# Reading a Binding Site Through Its Arginines: A Minibinder Against a SnoaL-like Protein

Start with an arginine. It sits in a loop of the target, has other positively charged residues for neighbors, and faces a binder strand that carries several acids. What should a binder place against it, and what belongs on the surfaces around it?

The target is a SnoaL-like protein from Yoonia sediminilitoris, and the binder is a small protein of 91 residues. Every structure and every binding outcome here is a computer prediction; nothing was measured in a laboratory.

Target sequence: MIYQGLLDRLTDAYNAGDFLAFQQHIRLPHEITTPDESFVIQTVDEMKKVFQRHLDYSKQIGMNIYHRRCLEAQFLEGCCIKGTHVSRLMRDAVQLTPPFEVECMMHRIEGQWLLSSAFNRAKRNSSVRHALRAVQQQGSEQPDKGTNSPTAKET

Starting binder sequence: SVIIEDGDVRVEIEDDSVTVTTSDPNAPYRVEVEDGEVDVEFKNPANNPDFRVEYIDDKRWLITVGGKRVTINISEEDGEPKYDVTIEDAN

The predicted pose of the binder on its target:
């Protein structure tokens, strides 16, 4: 319930391309990991670059629906929720990539639940990997395709 | 590696990946399917407005680009991936 509710608010902001709404649900620092790499988002500017690059890549491959559904979630001590969900990048009913699982941590901070980390189980060639290039390449350059990637999170 | 070409569409099949590129210098792109994932790069996406990628299932991908439809079928022999690729007109 809490996990899916936060996930839905993040997903709605992402689908609308609304970074301002999106950032309200993220704790900084925010750790993003995949099997091959890890990055800690420290600043709002970094978060925006990752958010924009992720969104740009997803739109480039044809996405118009980002869908995420909680598989399980549990409370841990220290005002923390750990859970997993399945993410799908869709064009209408067509899958653009295989569905992939994400493990997330959420922390209650000043009465609000915020997403604090995401471990993406997708391999090297996910939308997440493209998004992380926005901050790993030192002040990412916009290609002539005109937009930055969205965040790497599969929140 | 095996190379298949049809029009400007070039497909390179390697042991563990399939890469789709173009011989058209005005609209370069690269699409790579490897390890059950896809990676797409366009220099200028506006030059390829009909691009589509579809994940059908863990054994089949469909890529539309350059007026062609590229079907990638993935099977397994002796624990190794095997790629069978066909190219046909998209229209």
């Amino acid at each position: 319930m809490i996990y899916q509710g936060l996930l839905d608010r993040l997903t709605d902001a992402y689908n609308a391309g609304d970074f301002l709404a999106f950032q309200q649900h993220i704790r900084l620092p925010h750790e993003i990991t995949t099997p091959d790499e890890s990055f800690v988002i420290q600043t709002v500017d970094e978060m925006k670059k990752v958010f924009q690059r992720h969104l740009d890549y997803s739109k480039q491959i044809g996405m118009n629906i980002y869908h995420r559904r909680c598989l399980e979630a549990q409370f841990l001590e220290g005002c923390c929720i750990k859970g997993t969900h399945v993410s799908r990048l869709m064009r209408d009913a067509v899958q653009l990539t295989p569905p992939f699982e994400v493990e997330c941590m959420m922390h209650r901070i000043e009465g609000q639940w915020l997403l604090s980390s995401a471990f993406n189980r997708a391999k090297r060639n996910s939308s997440v990997r493209h998004a992380l290039r926005a901050v790993q390449q030192q002040g990412s350059e916009q290609p002539d395709k005109g937009t930055n990637s969205p965040t790497a999170k599969e929140t | 590696s095996v190379i298949i070409e049809d029009g400007d569409v070039r497909v390179e099949i390697e042991d563990d990946s399939v890469t789709v590129t173009t011989s058209d210098p005005n609209a370069p792109y690269r699409v790579e399917v490897e390890d059950g994932e896809v990676d797409v790069e366009f220099k200028n996406p506006a030059n390829n407005p009909d691009f589509r990628v579809e994940y059908i299932d863990d054994k089949r991908w469909l890529i539309t680009v350059g007026g062609k439809r590229v079907t990638i079928n993935i099977s397994e022999e002796d624990g190794e991936p095997k790629y069978d690729v066909t190219i046909e007109d998209a229209n």

The arginine is the target's Arg124. Near it lie Lys123 and Ser126, with Arg129 and His130 on a helix. A second helix offers Tyr57, Gln60 and Ile61, and a loop runs from Arg91 through Val94, Gln95, Leu96 and Thr97 to Pro98 and Pro99. The binder meets these surfaces mainly with strands 4 to 7. Each design below is compared with the parent, meaning the best design so far.

## The acidic strands and the Gln60 corner

Q: What happens when E34K, F42V, N44I and F51M go in together? In the parent, Glu34 on strand 4 forms a salt bridge with the target's Arg124. Phe42 on strand 5 packs against the target's Gln60, and Phe51, in a loop, against its Ile61. Asn44, also in a loop, has no steady target contact.

A: Predicted binding is far weaker, so the parent stays. Lys34 still lies against Arg124, but without a salt bridge. Val42 only grazes Gln60, Met51 only grazes Gln60 and Ile61, and Ile44 finds no steady partner. Binder Glu41 also loses its salt bridge with Arg133. Lysine probably hurts by setting positive charge against positive charge, though the four edits cannot be separated.

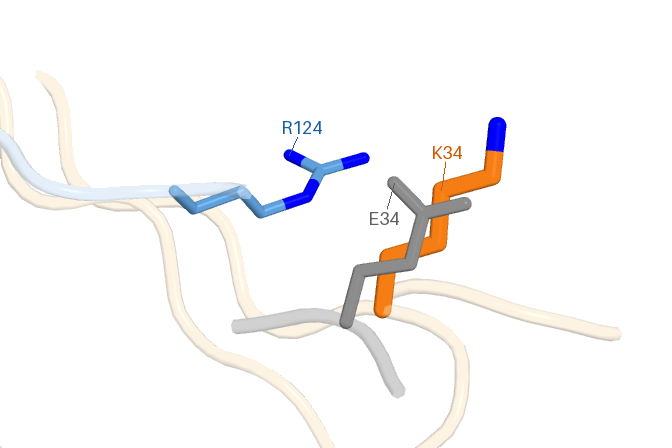
E34K beside the target's Arg124, with the old side chain gray, the new one orange and the target residue blue; the old binder is laid onto the new pose. Throughout, dashed lines are the polar contacts of just the one model drawn; the discussion ignores those that don't recur across predictions.

Q: Now try E34G, D39M, V40N and Y55L. Glu34 pairs with Arg124 as before. On strand 5, Asp39 forms a salt bridge with the target's Arg129 and a hydrogen bond to His130, while Val40 packs on Tyr57 and Ile61 and its backbone hydrogen-bonds to Tyr57. Tyr55 on strand 6 pairs backbone to backbone with Gln95 and packs on Gln95, Thr97 and Pro98.

A: This design is a much poorer predicted binder, and the parent is kept. The model finds no dependable placement for it, so new contacts cannot be read. One plausible factor is the loss of two negative charges, at 34 and 39, that faced target arginines.

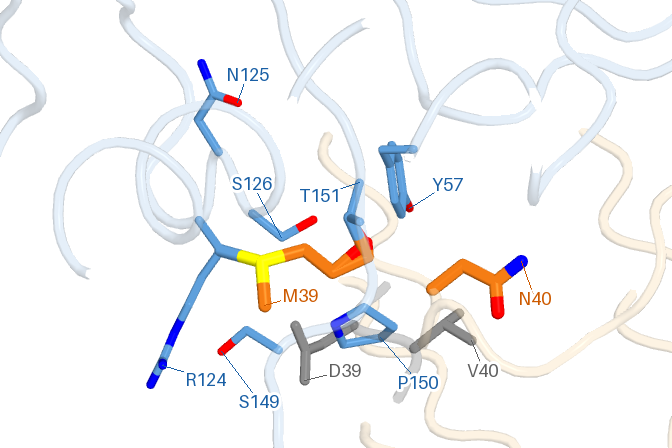
D39M and V40N, shown with target residues including Tyr57, Arg124 and Ser126.

Q: What do P45N and V53I do? Pro45, in a loop, packs against the target's Gln60. Val53 on strand 6 makes only light contact with Ile61 and Leu96.

A: Predicted binding is stronger, and both edits are carried forward. Ile53 now packs firmly on Ile61 and Leu96, and its backbone gains a hydrogen bond to Arg91. Asn45 merely brushes Gln60. Elsewhere, Val38 settles on Thr97, and Phe42 reaches Tyr57 and Ile61. The larger nonpolar side chain at 53 may explain part of the gain, but the two edits arrive together.

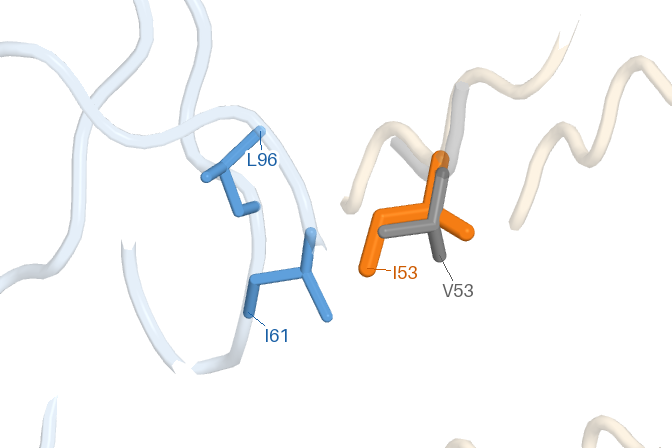
V53I beside the target's Ile61 and Leu96.

Q: Can this parent take E34Y, N45Y, Y55N and W61P? Glu34 packs on Arg124 and forms a salt bridge with it, and Asn45 brushes Gln60. Tyr55 keeps its backbone pairing with Gln95 and its packing on Gln95, Thr97 and Pro98. Trp61 on strand 7 also packs on Thr97 and Pro98.

A: The combination is predicted to be severely harmful, and the parent remains. Again there is no trustworthy pose to inspect. A likely contributor is the loss of aromatic side chains at both 55 and 61, next to the same proline-containing loop.

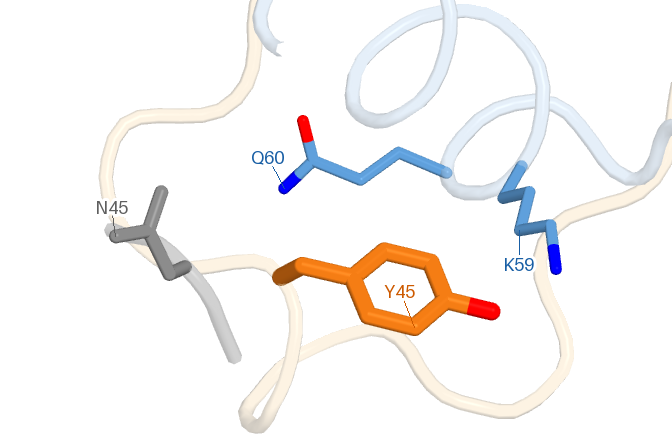
N45Y near the target's Lys59 and Gln60, with the variant laid onto the earlier design's pose.

## Strand 5 and the loop around Leu96

Q: Next come V38Q, A46P, R52Q and N73D. Val38 on strand 5 packs on the target's Thr97, and its backbone hydrogen-bonds to Ser126. Ala46, in a loop, brushes Gln60. Arg52 on strand 6 lies close to the target's Arg91, and Asn73 on strand 8 has no steady target contact.

A: This is a better predicted binder, and all four edits are carried forward. The Gln38 side chain hydrogen-bonds to the backbone of Leu96, while its own backbone keeps the bond to Ser126. Gln52 packs on Arg91, and Asn45 gains a hydrogen bond to Gln60. Pro46 and Asp73 make no steady contact. There are losses too: Phe42 leaves Tyr57, Ile53 leaves Leu96 and Trp61 leaves Thr97. Removing the like charge beside Arg91 is a reasonable partial explanation.

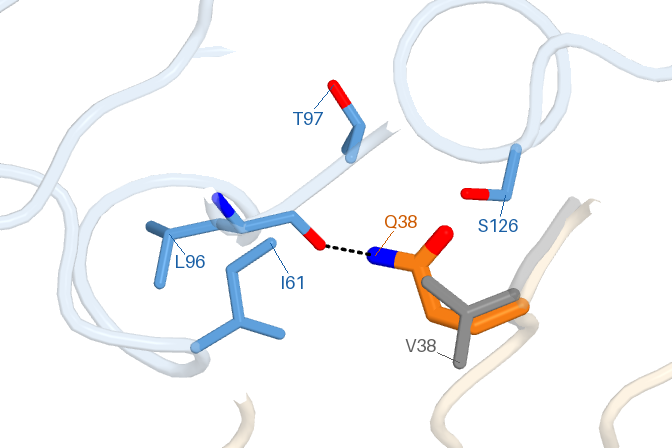
V38Q with the target's Ile61, Leu96, Thr97 and Ser126.

Q: What if an acid gives way to a large aromatic, with E41W and K43E? Glu41 on strand 5 forms a salt bridge with the target's Arg133. Lys43, in a loop, has no steady target contact.

A: Predicted binding is much weaker, and the parent stands. Trp41 packs on His130 and Arg133, and Glu43 remains without a steady contact. Asp39 swaps its hydrogen bond to His130 for one to Ser126, and the Gln38 side chain loses its bond to the Leu96 backbone. Neutral tryptophan cannot replace the salt bridge, which may be part of the cost.

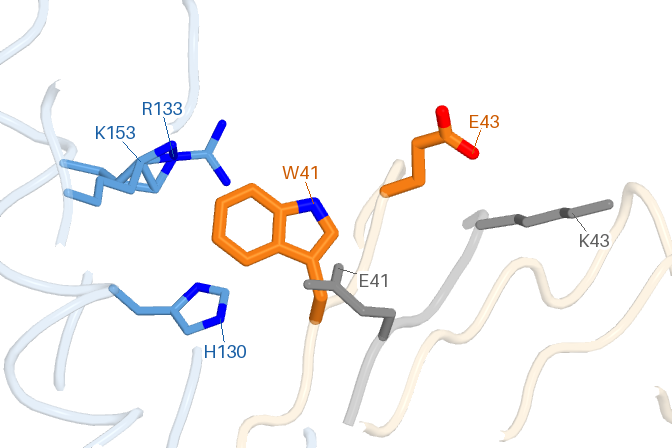
E41W and K43E with the target's His130, Arg133 and Lys153.

Q: How does the strand respond to E37G, Q38D and E54Q? Glu37 packs on the target's Arg124. The Gln38 side chain bonds to the Leu96 backbone, and its backbone bonds to Ser126. Glu54 on strand 6 packs on Val94.

A: It is predicted to be highly harmful, and none of the edits is kept. The model settles on no reliable pose. Glycine at 37 removes both the side chain and the negative charge beside Arg124, a probable factor among the three.

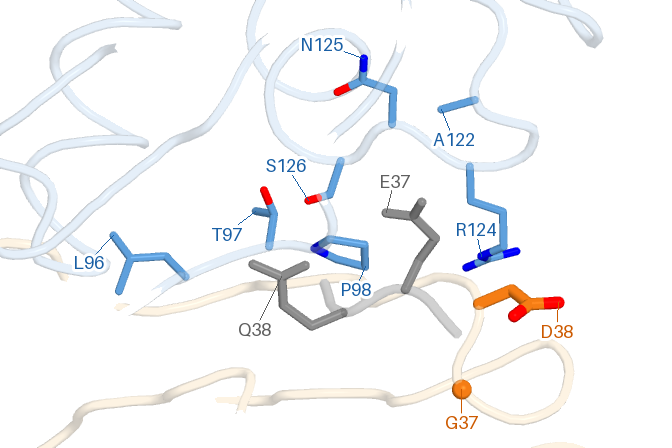
E37G and Q38D with target residues including Leu96, Arg124 and Ser126; the variant is laid onto the earlier design's pose.

Q: Does E41W fare differently when its companion is D57S? Glu41 still pairs with Arg133. Asp57 on strand 6 has no steady target contact.

A: No, this too is a far poorer predicted binder, and the parent is unchanged. Trp41 now packs on the target's Thr147, and the salt bridge with Arg133 is gone. Glu37 does gain packing on Lys123 and a side-chain hydrogen bond to its backbone. Ser57 touches nothing steadily. Since E41W is common to both failed pairs and neither companion makes a steady contact, tryptophan at 41 is the likelier culprit.

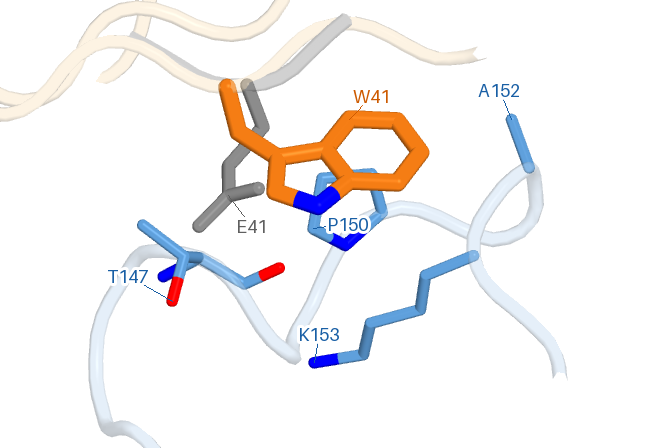
E41W with the target's Thr147, Pro150, Ala152 and Lys153; the old binder is laid onto the new pose.

Q: Consider Q38V, V40I and W61Q. Gln38 holds the Leu96 backbone with its side chain and Ser126 with its backbone. The backbone of Val40 bonds to Tyr57 and His130, and its side chain packs on Tyr57 and Ile61. Trp61 packs on Pro98.

A: Predicted binding is stronger, and the three edits join the parent. Val38 packs on Thr97 and Pro98, while the Gln61 side chain takes up a hydrogen bond to the Leu96 backbone. Ile40 keeps both backbone bonds and packs on Ile61. The Tyr29 side chain now bonds to the Gln60 backbone, and Glu37 packs on Ala122 and bonds to the Lys123 backbone. The Glu41 salt bridge and the Asn45 bond to Gln60 are lost. Perhaps the new arrangement suits the loop better, with a nonpolar residue at 38 and a polar one at 61, but the edits are not isolated.

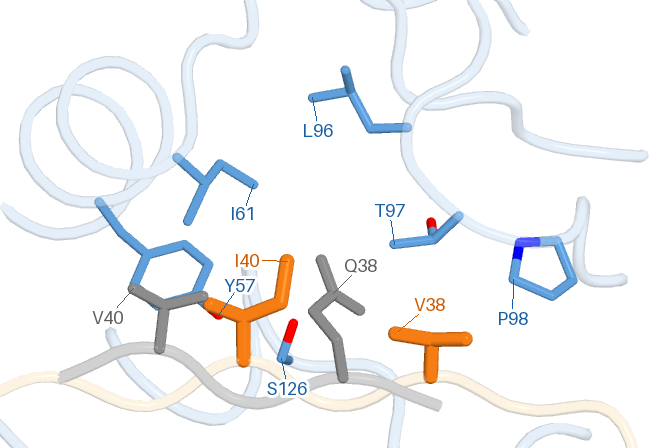
Q38V and V40I with target residues including Tyr57, Ile61, Leu96 and Pro98.

Q: Can position 40 go back, in a design with I40V, Q52L and Y83F? Ile40 packs on Ile61 and bonds through its backbone to Tyr57 and His130. Gln52 brushes Arg91, and Tyr83 on strand 9 has no steady target contact.

A: The design is a poorer predicted binder, so the parent holds. Val40 keeps the backbone bonds and packs on both Tyr57 and Ile61. Leu52 still only brushes Arg91, and Phe83 touches nothing steadily. Glu32 and Glu41 gain salt bridges with Arg124 and Arg133, yet Tyr29 loses its bond to Gln60 and Asp39 its packing on Arg124. These mixed contacts do not clearly explain the result.

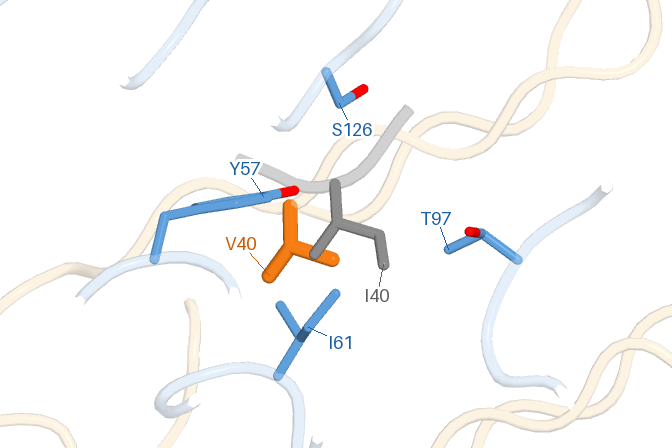
I40V with the target's Tyr57, Ile61, Thr97 and Ser126.

## Tyr29, Tyr55 and their neighbors

Q: What follows from Y29L, Q52R and Q61W? The side chains of Tyr29, on strand 4, and Gln61 bond to the backbones of Gln60 and Leu96 respectively. Gln52 brushes Arg91.

A: Predicted binding drops sharply, and the parent stays. Leu29 has no steady contact, Arg52 packs against the like-charged Arg91, and Trp61 packs on Pro98. Ile53 loses its backbone bond to Arg91, and Val38 its packing on Pro98. Bringing positive charge back beside Arg91 probably contributes.

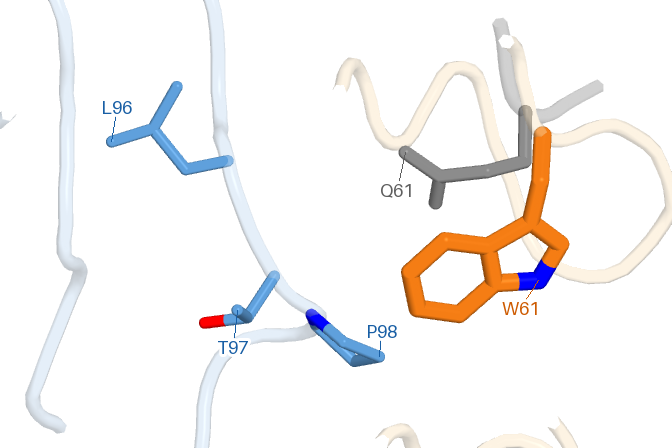
Q61W with the target's Leu96, Thr97 and Pro98.

Q: How much rests on I40L and Y55A? Ile40 has the contacts described above. Tyr55 pairs backbone to backbone with Gln95 and Leu96, and packs on Gln95, Thr97, Pro98 and Pro99.

A: The pair is predicted to be very harmful, and it is dropped. The whole pose shifts. Leu40 packs on Tyr57 and Ile61 but loses both backbone bonds. Ala55 keeps the pairing with Gln95 and some packing on Thr97 and Pro98, but no longer pairs with Leu96. Alanine has no aromatic ring to cover the proline loop, a likely part of the loss.

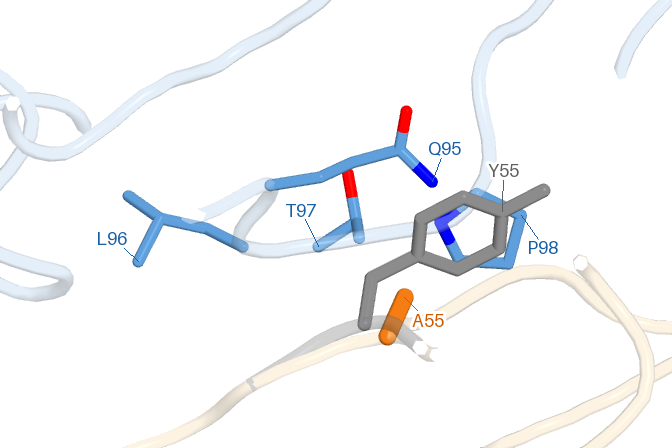
Y55A with the target's Gln95, Leu96, Thr97 and Pro98; the old binder is laid onto the new pose.

Q: Would more acid on one side and less on another help, as in Y29E, P46E and E54V? Tyr29 bonds to the Gln60 backbone, Pro46 bonds to Gln60 through its own backbone, and Glu54 packs on Val94.

A: Predicted binding is weaker, and the parent is retained. Glu29 has no steady contact and Glu46 only brushes Gln60, while Val54 still packs on Val94. Glu41 regains its salt bridge with Arg133, but Phe51 leaves Ile61 and Val38 leaves Thr97. The lost hold on Gln60 may matter, though the cause is not isolated.

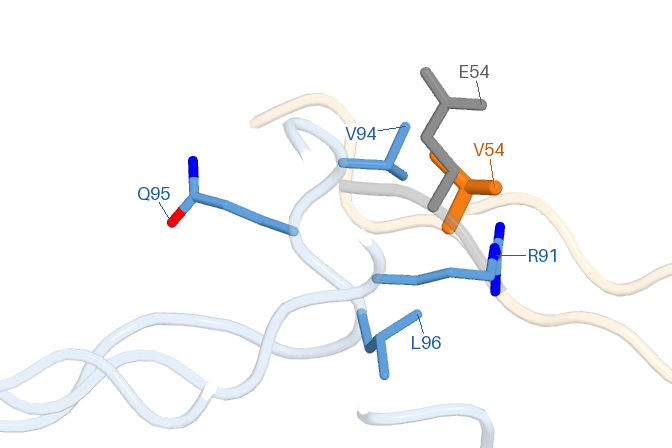
E54V with the target's Arg91, Val94, Gln95 and Leu96.

Q: What do E14T, I40V and I53V change? Glu14 on strand 2 has no steady target contact. Ile40 is as before, and Ile53 packs on Leu96 with a backbone bond to Arg91.

A: This is a much poorer predicted binder, and the parent survives. Val40 keeps its backbone bond to Tyr57 but trades the one to His130 for Ser126. Val53 still packs on Leu96 without the bond to Arg91, and Thr14 remains without a steady contact. New salt bridges from Glu32 to Arg124 and Asp35 to Lys123 do not compensate. The smaller side chains at 40 and 53 may fill the surface less well.

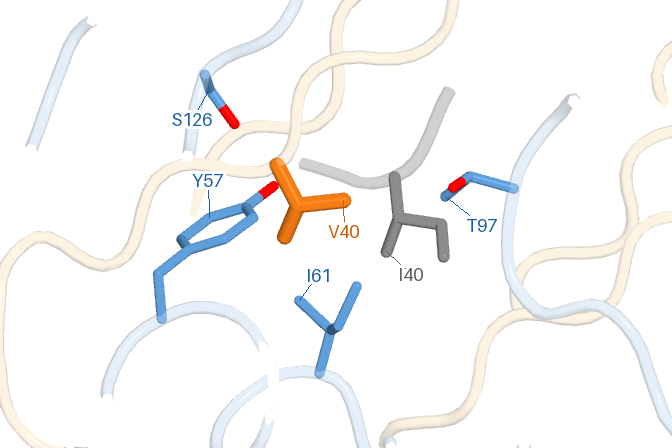
I40V with the target's Tyr57, Ile61, Thr97 and Ser126.

Q: Now test E34A, E37L, F51M and Y55S. Glu34 forms its salt bridge with Arg124. Glu37 packs on Ala122 and Lys123, and its side chain bonds to the backbones of Lys123 and Arg124. Phe51 packs on Ile61, and Tyr55 covers the proline loop.

A: Predicted binding is far weaker, and the parent is unchanged. The pose shifts, and Asp39 loses its salt bridge with Arg129. Ala34 and Met51 have no steady contact, and Leu37 packs on Phe100, Ala122 and Thr151. Ser55 keeps the backbone pairing and adds a hydrogen bond to Gln95, but no longer reaches Pro99. Losing two acids near Arg124 is a plausible contributor.

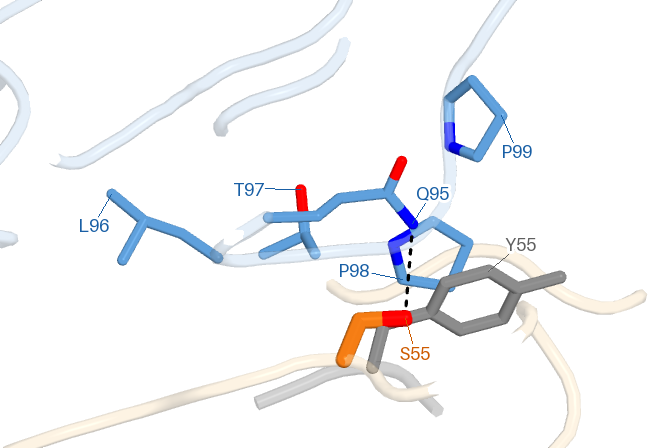
Y55S with the target's Gln95, Leu96, Thr97, Pro98 and Pro99.

Q: What about Y29L, V38Q, I40A and P46D? Tyr29 and Pro46 both hold Gln60, Val38 packs on Thr97 and Pro98, and Ile40 packs on Ile61.

A: The set is predicted to be strongly harmful, and it is set aside. Leu29 has no steady contact, and Asp46 only brushes Gln60. Gln38 keeps just a backbone bond to Ser126, and Gln61 loses its bond to Leu96. Ala40 bonds to His130 through its backbone but loses Tyr57 and Ile61. Alanine is probably too small to pack there.

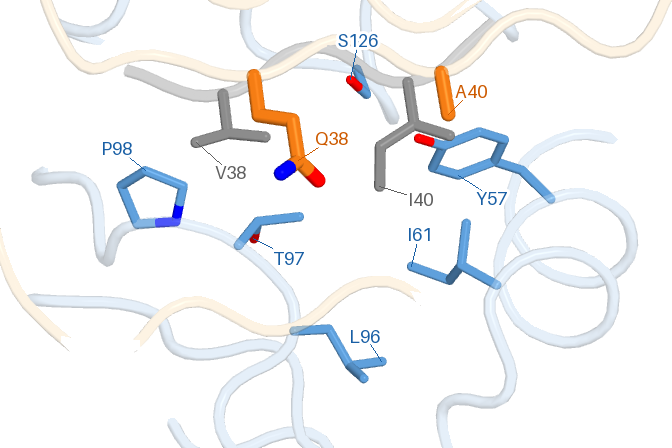
V38Q and I40A with target residues including Tyr57, Ile61, Leu96 and Pro98.

Q: And E37L, V38A and Y55A? Glu37 holds the Lys123 and Arg124 backbones, Val38 packs on Thr97 and Pro98, and Tyr55 covers the same loop as far as Pro99.

A: The result is a far poorer predicted binder, and the parent stays. The pose shifts again. Leu37 packs on Phe100 and Asn125, Ala38 keeps only a backbone bond to Ser126, and Ala55 retains the Gln95 pairing and packing on Thr97 and Pro98. Two small alanines likely leave the loop poorly covered.

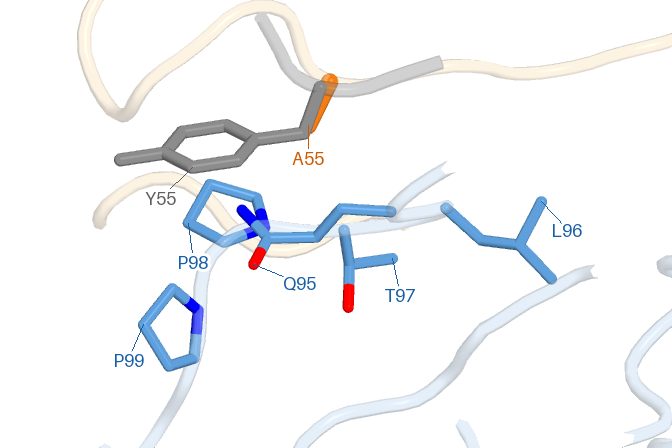
Y55A with the target's Gln95, Leu96, Thr97, Pro98 and Pro99.

## The design that stands

The overall best is the parent formed by Q38V, V40I and W61Q on top of the earlier gains. Relative to the start it carries V40I, P45N, A46P, R52Q, V53I, W61Q and N73D, with position 38 back to valine. Its predicted binding is far stronger than the starting design's.

Final binder sequence: SVIIEDGDVRVEIEDDSVTVTTSDPNAPYRVEVEDGEVDIEFKNNPNNPDFQIEYIDDKRQLITVGGKRVTIDISEEDGEPKYDVTIEDAN

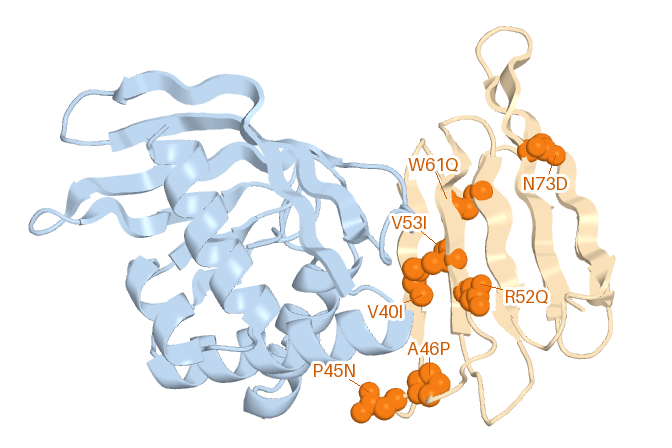
The whole final complex, with the target pale blue, the binder pale orange and the side chains that differ from the start as orange spheres.

## What this target wants from a binder

The predictions favor acids facing the target's basic patch. Glu34, Glu37 and Asp39 meet Lys123, Arg124, Arg129 and His130, and every design that replaced any of them was far worse, though always with other edits. Glu41 also looks worth keeping; tryptophan there did badly twice.

At the proline loop, Tyr55 is favored: leucine, asparagine, alanine and serine all came with large losses. Its neighbors are less settled. Valine and glutamine at 38 each appeared in both better and worse designs, while aspartate and alanine appeared only in worse ones. Glutamine at 61 belongs to the best design, where it holds the Leu96 backbone.

Against Tyr57, Ile61 and Leu96, the predictions favor nonpolar side chains of good size: isoleucine at 40 and 53, and phenylalanine at 42 and 51. Tyr29 and Pro46 seem useful for holding Gln60, but neither was tested alone. Beside Arg91, neutral glutamine at 52 is preferred to arginine.

What to avoid, then, is positive charge facing the arginines, loss of the acids, and small replacements where the loop or helix needs covering. Because nearly all these edits traveled in groups, single changes would be the best next test of each lesson.